Shaping a nanobody against a DUF4170 domain-containing protein

The surface covered by this nanobody joined a helix, a strand and neighbouring loops, mixing exposed hydrophobic side chains with charged ones. It belonged to the target, a DUF4170 domain-containing protein from Acetobacteraceae. All the structures and outcomes we will look at were predicted by computation, and none was measured.

Target sequence: MPDNSYPQLHFIWGGVFTDASFSTLEPGTEESYGPYHDAKTADRVWNEKARRNIDIANHRLFVISVPRPGGAKAG

Starting nanobody: QVQLQESGGGLVQAGGSLRLSCAASGSSLSFYRMGWYRQAPGKQREFVAISHGDATSYAGSVKGRFTISRDNAKNTVYLQMNSLEPEDTAVYYCNVQKRSDDYWGQGTQVTVSA

Backbone model:
């Protein structure tokens, strides 16, 4: 039984960008979700939130995954 | 990593049709957000069409004339362009995005003559 999944934190971040370069957010549109502790949950949330906003031009969301601080396998 | 290869551009008279293709390699496109963008000379790149899951969206200027679709067996996304107008002249770019991965094709030129 594997319990050695290395801990990652996953966030969804983004908003409405000023143009299709997706470099600069329109003020006041930033959004985030998380943390999530497994990649599948983060992917599912990303899919739902991104799909839900499909009619908003230049809306984009990204999944950001980082090592969890203080993460270690239980000993 | 995903690599994208666009094709199907060319010169066509107004009222004509073209089908753009964007073939992907390196990963299956099944769960990617996929879209087409275009850039005319002297203008910013603009949204044309996007598909994510069973949802689609189109720019107002192309609704009813353009259709985005995909063929998972060929790992390819398409843009069917009908009733083309000179204003549709641009370089068309394929984009696929999943998570933090964002991939763009090299672009294919579409020129619509009056």
């Amino acid at each position: 039984m594997p319990d050695n999944s290395y801990p990652q934190l996953h966030f969804i971040w983004g908003g409405v960008f000023t143009d299709a370069s997706f470099s600069t957010l329109e003020p006041g549109t930033e959004e985030s979700y998380g943390p999530y502790h497994d990649a599948k949950t983060a992917d599912r949330v990303w899919n739902e939130k991104a799909r839900r906003n499909i009619d908003i031009a230049n809306h984009r969301l990204f999944v950001i995954s980082v090592p969890r601080p203080g993460g270690a396998k239980a000993g | 990593q995903v690599q994208l290869q666009e094709s199907g551009g060319g010169l066509v008279q107004a009222g004509g049709s073209l089908r753009l293709s964007c073939a992907a390699s390196g990963s299956s496109l099944s769960f990617y957000r996929m879209g087409w963008y275009r850039q005319a000379p002297g203008k910013q790149r603009e949204f044309v069409a996007i598909s994510h899951g069973d949802a689609t969206s189109y720019a107002g200027s192309v609704k009813g004339r353009f259709t985005i679709s995909r063929d998972n067996a060929k790992n390819t996304v398409y843009l069917q362009m009908n009733s083309l107008e000179p204003e549709d002249t641009a370089v068309y770019y394929c984009n696929v995005q999943k998570r933090s991965d964002d991939y763009w094709g090299q672009g294919t030129q579409v020129t619509v003559s009056a």

Numbering runs sequentially along each chain, without an antibody scheme. The target's helix presented Asp43, Trp46, Asn47, Ala50 and Arg51, its strand ran from His59 to Val63, and its loops supplied Ala20, Phe22, Ile54, Asp55 and Ala57. Every change was made to the nanobody, and each candidate was built on and compared with the current lead, initially the starting design.

1. H52L+Q97L+S100Y was superior by the score and became the current lead. In CDR2, Leu52 kept histidine's contacts with target Trp46, Ala50 and Arg51, trading a hydrogen bond to Asn47 for a backbone bond to Arg51. In CDR3, Leu97 gave up glutamine's bond to the target strand, and both it and Tyr100 settled against target Phe62. Better hydrophobic coverage may have outweighed the lost bonds, though no single change could take the credit.

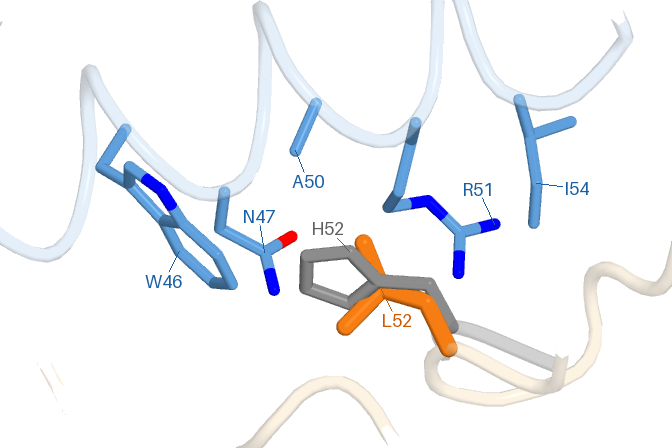
H52L beside target Trp46, Asn47, Ala50 and Arg51, with the old side chain gray, the new one orange and the target blue. In every panel, a dashed line is a polar contact in that particular model; some don't hold up in repeat predictions, and the text doesn't count them.

2. G53S+R99L was far inferior by the score. Gly53 had only grazed target Arg51, whereas Arg99 had formed a salt bridge with target Asp43, something leucine cannot do. No reliable pose emerged, so we could not tell which change mattered.

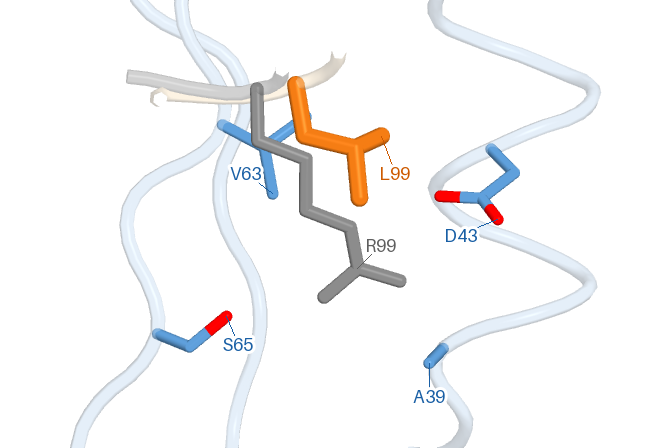
R99L with target Asp43, Val63 and Ser65.

3. F31N+R99P came out inferior. In CDR1, Phe31 had rested on target Asp43, Trp46 and Asn47, while Asn31 made only a backbone hydrogen bond to Asn47. Pro99 exchanged the Asp43 salt bridge for contact with target Trp46 and a backbone-to-backbone bond with Val63. The new contacts apparently did not cover the losses.

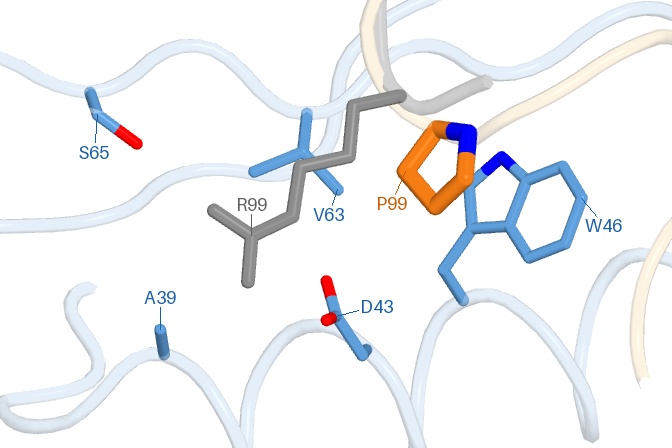
R99P with target Asp43, Trp46 and Val63.

4. With D54N+S57D, the score was far inferior. Neutralising the nanobody's Asp54 removed its salt bridge to target Arg51. Its new Asp57 lost serine's hydrogen bonds to target Ile54 and Asp55 and put one negative charge beside another. Both CDR2 changes plausibly worsened the electrostatic match.

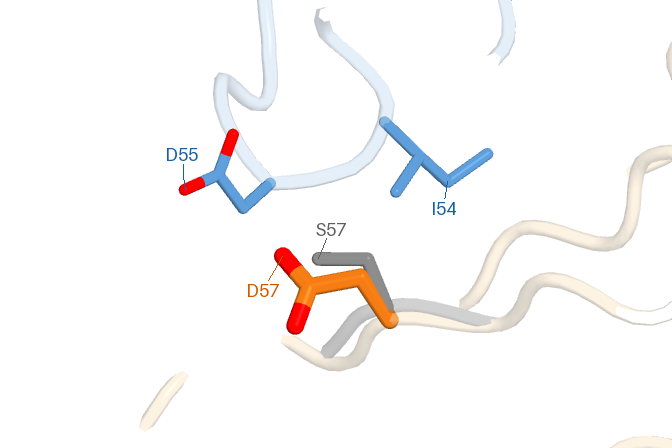
S57D with target Ile54 and Asp55.

5. D54G+R99E was also far inferior, and gave no dependable pose. It removed the partners of both target Arg51 and target Asp43, and offered the latter a like-charged glutamate. Losing two salt bridges together was a likely cause.

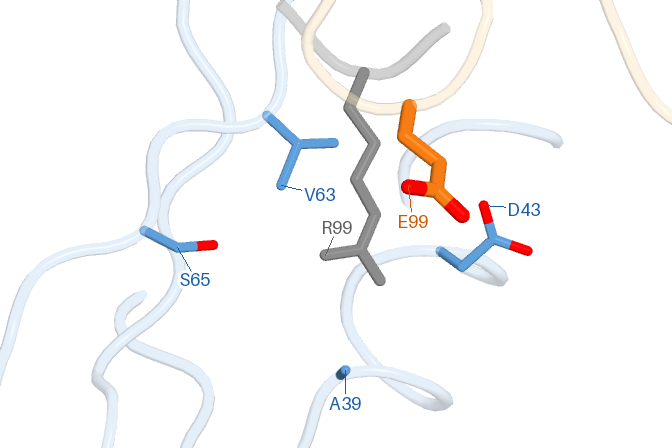
R99E with target Asp43, Val63 and Ser65.

6. F31W+L52A+N95R+Y100M was about level by the score, so the current lead stayed. The pose shifted. Trp31 lost phenylalanine's contact with target Trp46, and the small Ala52 touched only target Arg51. Meanwhile Arg95 left target Arg60 for Ala20 and Phe22, and Met100 moved from target Phe62 to Val63 and Ile64. Gains and losses seemed to cancel.

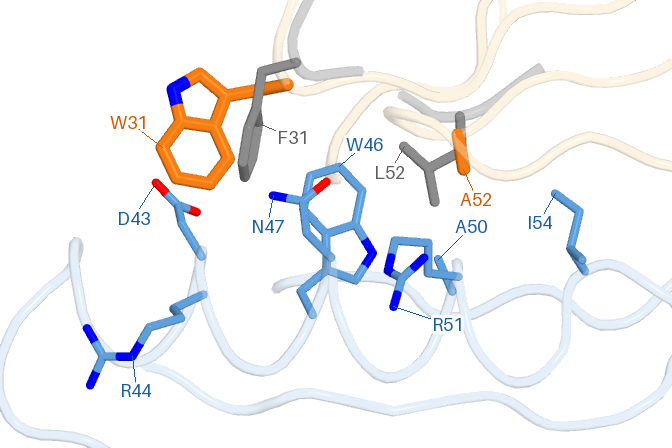
L52A+F31W with target Asp43, Trp46, Asn47 and Arg51.

7. K98S+R99P proved superior and took over as the current lead. Lys98 had made no steady contact, but Ser98 bonded through its backbone to target Arg60. Pro99 again replaced the salt bridge with contact on target Trp46 and backbone pairing with Val63. As the pose shifted, the nanobody's Arg33 moved away from like-charged target Arg60 and bonded to the backbone of Ala57. The same proline had appeared in candidate 3, so its companion mattered: losing Lys98, keeping Phe31, or both may have made the difference.

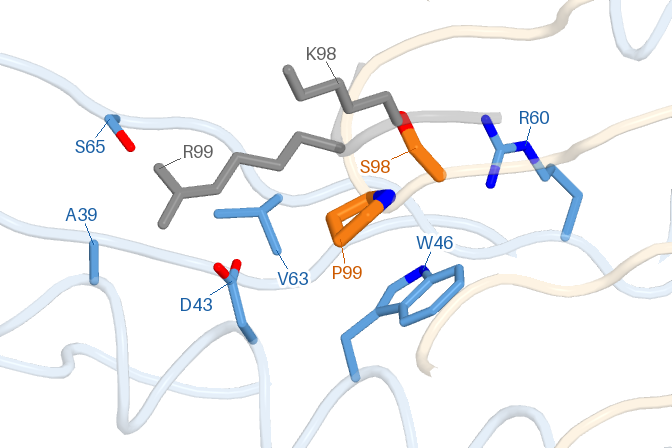
R99P+K98S with target Asp43, Trp46, Arg60 and Val63.

8. F31N+Y32W left the score essentially unchanged and was not kept. In the new pose, position 31 held target Asn47 through a backbone bond, which asparagine preserved. Trp32, like the tyrosine before it, only brushed target Trp46. Neither side chain appeared to contribute much here.

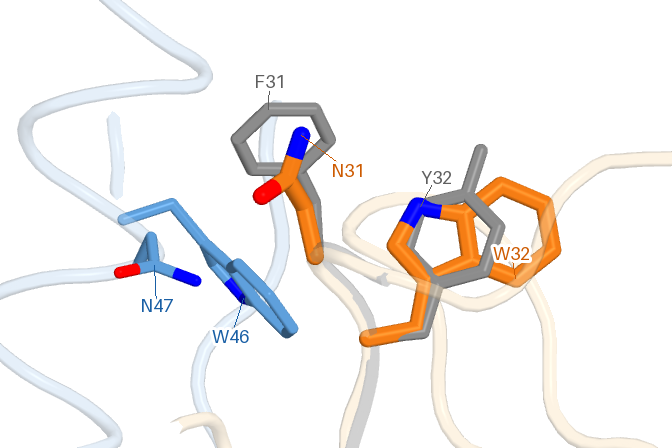
F31N+Y32W with target Trp46 and Asn47.

9. The score for F31Y+Y100L was inferior. Tyr31 retained the backbone bond to target Asn47. Tyr100, however, had by now been hydrogen-bonding to target Asp43 and lying against Asp43 and Val63, and leucine barely reached the surface. That made the loss of tyrosine's reach and hydroxyl the likelier explanation.

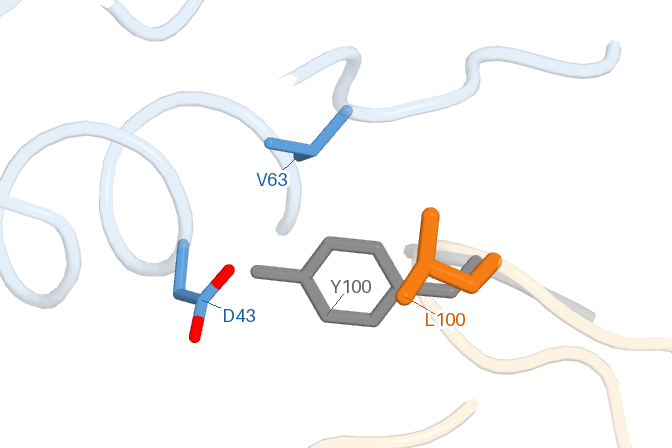
Y100L with target Asp43 and Val63.

10. R33N+G53I+L97N was far inferior by the score. Asn33 touched target Trp46 but lost arginine's hold on Ile54 and the Ala57 backbone. Polar Asn97 let go of target Phe22, and Ile53 found no steady partner. New contacts from framework Tyr37 and Gln44 evidently did not compensate.

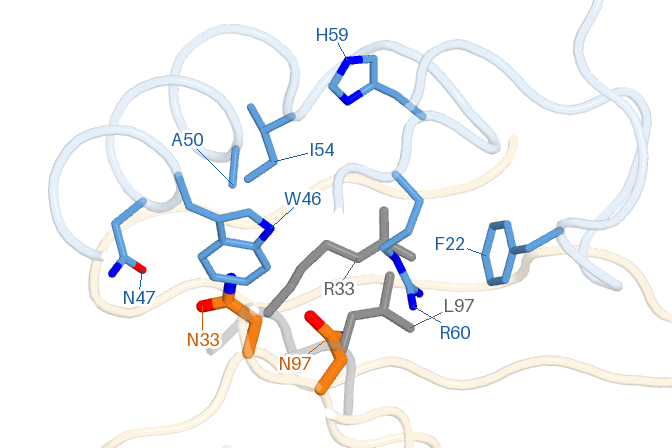
R33N+L97N with target Phe22, Trp46, Ile54 and Arg60.

11. Y32W+L97Q+S98T turned out inferior, although the local contacts hardly explained why. Trp32 gained contact with target Trp46, Gln97 still touched target Phe22 and Arg60, and Thr98 kept its backbone bond. Glutamine may have suited the aromatic ring less well than leucine, and elsewhere Arg33 and framework Phe47 both left target Ala57.

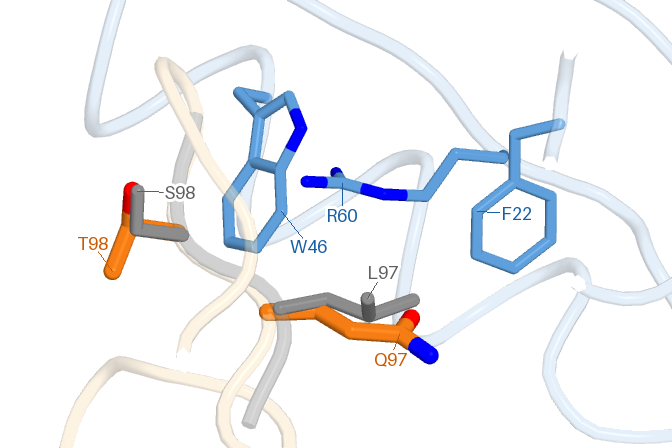
L97Q+S98T with target Phe22, Trp46 and Arg60.

12. G53I+S98G+Y100P+D102N gave a far inferior score and no trustworthy pose. It removed Tyr100's bond to target Asp43 and Asp102's salt bridge to target Arg60. Swapping glycines and a proline in or out could also have reshaped both loops, so the cause remained open.

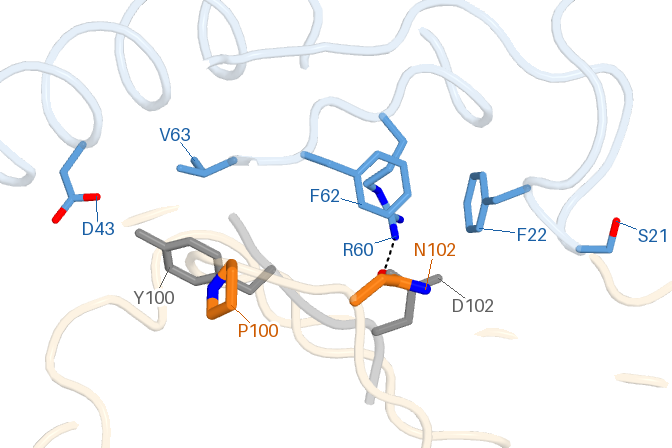
D102N+Y100P with target Phe22, Asp43, Arg60 and Val63.

13. By the score, M34A+S57G+Y100R+D102E was far inferior. Arg100 did form a salt bridge with target Asp43, but Glu102 lost the one to target Arg60 despite keeping its charge, suggesting that side-chain length mattered. Gly57 nearly lost touch with target Ile54. Position 34 had no steady target contact, though alanine there might have loosened the nanobody's core.

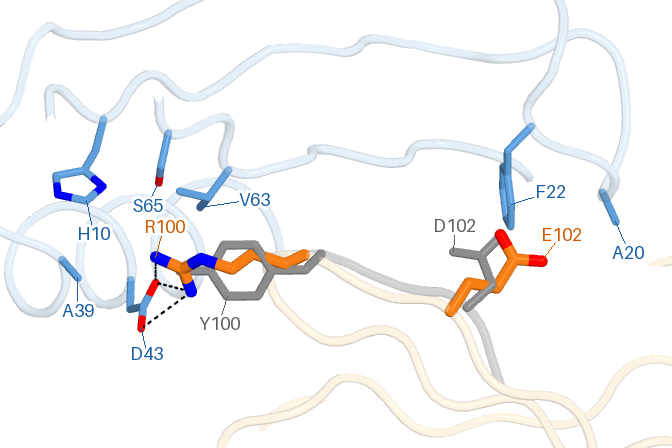
Y100R+D102E with target Phe22, Asp43 and Val63.

14. S51V+A55Y+S57A+S98W was likewise far inferior. The changed positions largely kept their contacts, with Val51, Tyr55 and Ala57 at or near target Ile54, and Trp98 bonding through its backbone to target Arg60. But the nanobody's Arg33, Phe47 and Ile50 all lost target Ala57, so the added bulk may have disturbed the fit nearby.

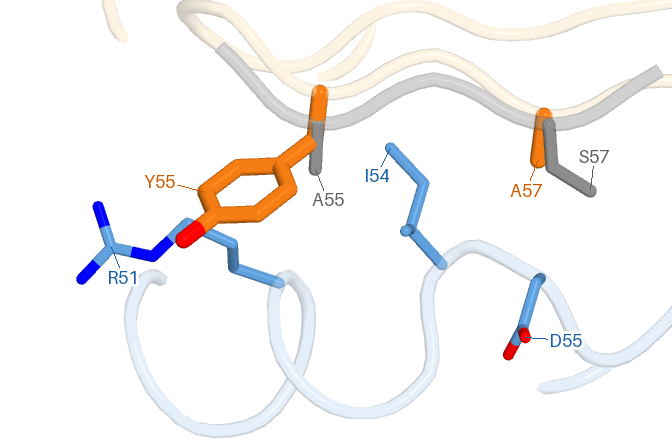
A55Y+S57A with target Arg51, Ile54 and Asp55.

15. L97E+P99V scored as far inferior, with no credible pose to inspect. It put a charge where leucine had covered target Phe22 and removed the proline that lay on target Trp46 and Val63. Either could have unsettled CDR3 along the strand.

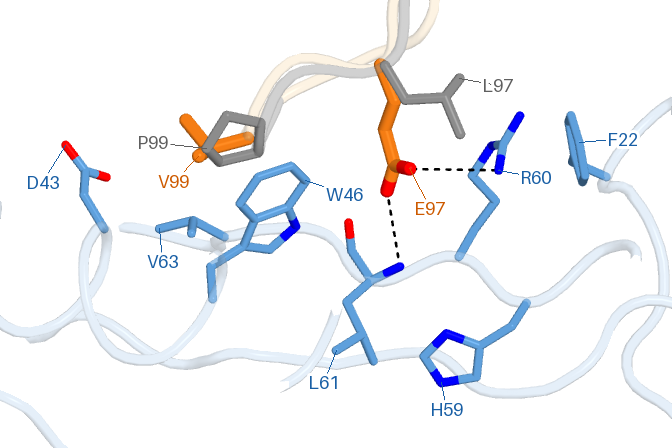
P99V+L97E with target Phe22, Trp46, Arg60 and Val63.

16. A55L+P99Y was far inferior by the score, even though both side chains touched more of the target. Leu55 added target Arg51, while Tyr99 kept proline's contacts and added target Asp43 and a hydrogen bond to Asn47. Those contacts did not explain the result. Possible costs were the loss of proline's rigidity and, again, the departure of Arg33 and Phe47 from target Ala57.

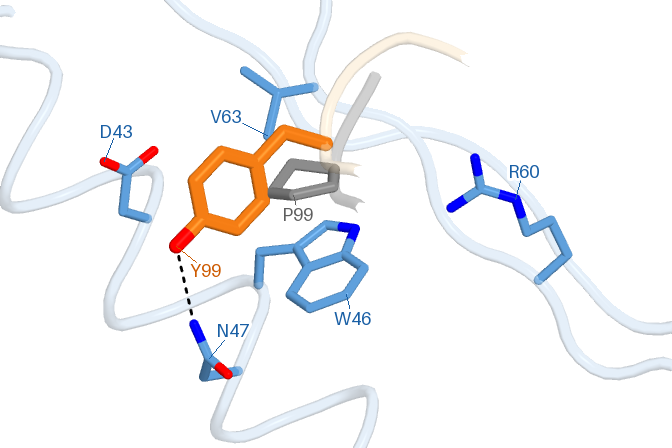
P99Y with target Asp43, Trp46, Asn47 and Val63.

17. For S51G+G53P+Y100F+D102R, the score was far inferior and the pose could not be placed with confidence. Arg102 replaced the acidic partner of target Arg60 with a like charge, and Phe100 lacked the hydroxyl for bonding to target Asp43. The two CDR2 changes, at positions that had scarcely touched the target, might also have distorted that loop.

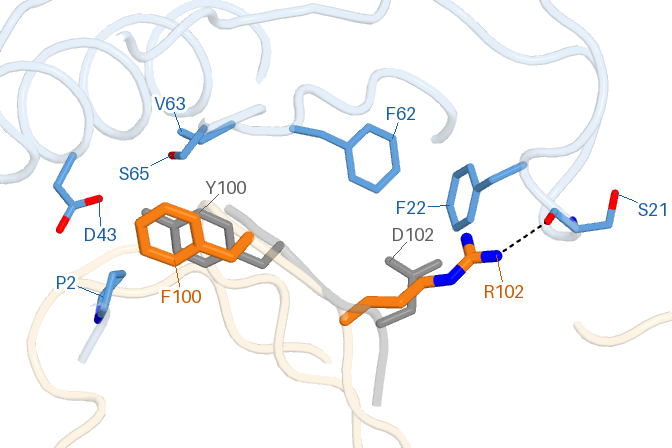
D102R+Y100F with target Phe22, Asp43 and Val63.

18. L52V+S57A+L97S was inferior by the score. Val52 kept target Ala50 and Arg51 and added Ile54, which the nanobody's Ala57 also still touched. The clearest local loss was at Ser97, which no longer reached target Phe22. Arg33 and Phe47 also slipped off target Ala57.

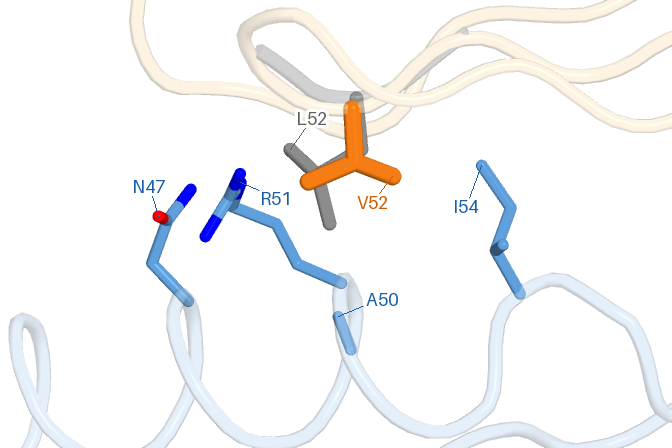
L52V with target Ala50, Arg51 and Ile54.

19. L29I+F31N+M34V+L52I was superior by the score and became the current lead. Leu52 had been touching only target Ala50 and Arg51, whereas Ile52 reached Trp46 and Asn47 as well. Asn31 kept the backbone bond to target Asn47, and neither Ile29 nor Val34 made steady target contact. Wider coverage of the helix was the visible gain, although effects within the nanobody could have contributed.

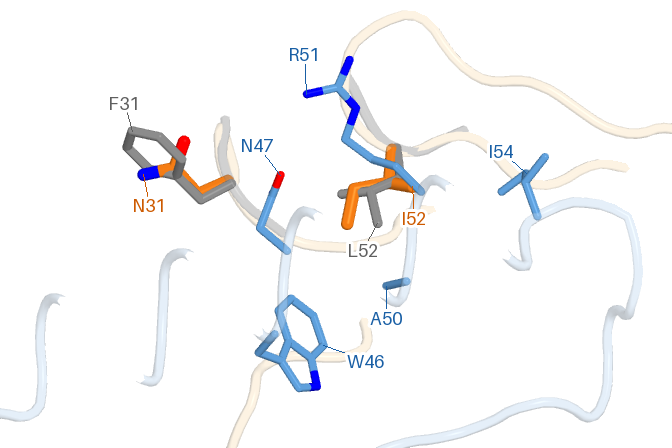
L52I+F31N with target Trp46, Asn47, Ala50 and Arg51.

Candidate 19 was the best overall, far superior to the start by the score and with a confidently predicted interface. It carried L29I+F31N+M34V+H52I+Q97L+K98S+R99P+S100Y.

Final nanobody: QVQLQESGGGLVQAGGSLRLSCAASGSSISNYRVGWYRQAPGKQREFVAISIGDATSYAGSVKGRFTISRDNAKNTVYLQMNSLEPEDTAVYYCNVLSPYDDYWGQGTQVTVSA

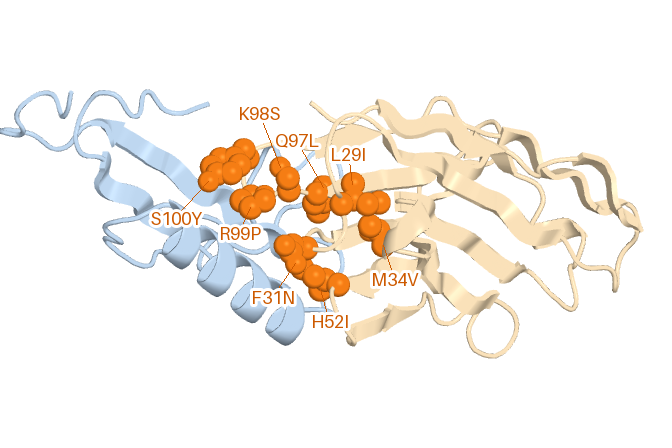
The final complex, with the target pale blue, the nanobody pale orange and the side chains that differ from the start as orange spheres.

So what did this target want? With the caution that changes always came in groups, the predictions favored an aliphatic side chain at nanobody position 52, isoleucine in the best design, against the helix from Trp46 to Arg51. Along the strand they favored Leu97 on target Phe22, a small Ser98 with its backbone bonded to Arg60, Pro99 on Trp46 and Val63, and Tyr100 reaching Asp43. Two aspartates, at nanobody positions 54 and 102, paired with target Arg51 and Arg60, while the nanobody's Arg33, Phe47 and Ile50 held target Ala57.

The predictions disfavored candidates that removed those aspartates, placed like charges together, made position 97 polar, replaced Gly53 or added bulk at position 55. Extra contacts alone were no guide: the favored designs combined close hydrophobic fit with backbone hydrogen bonds and kept both target arginines paired.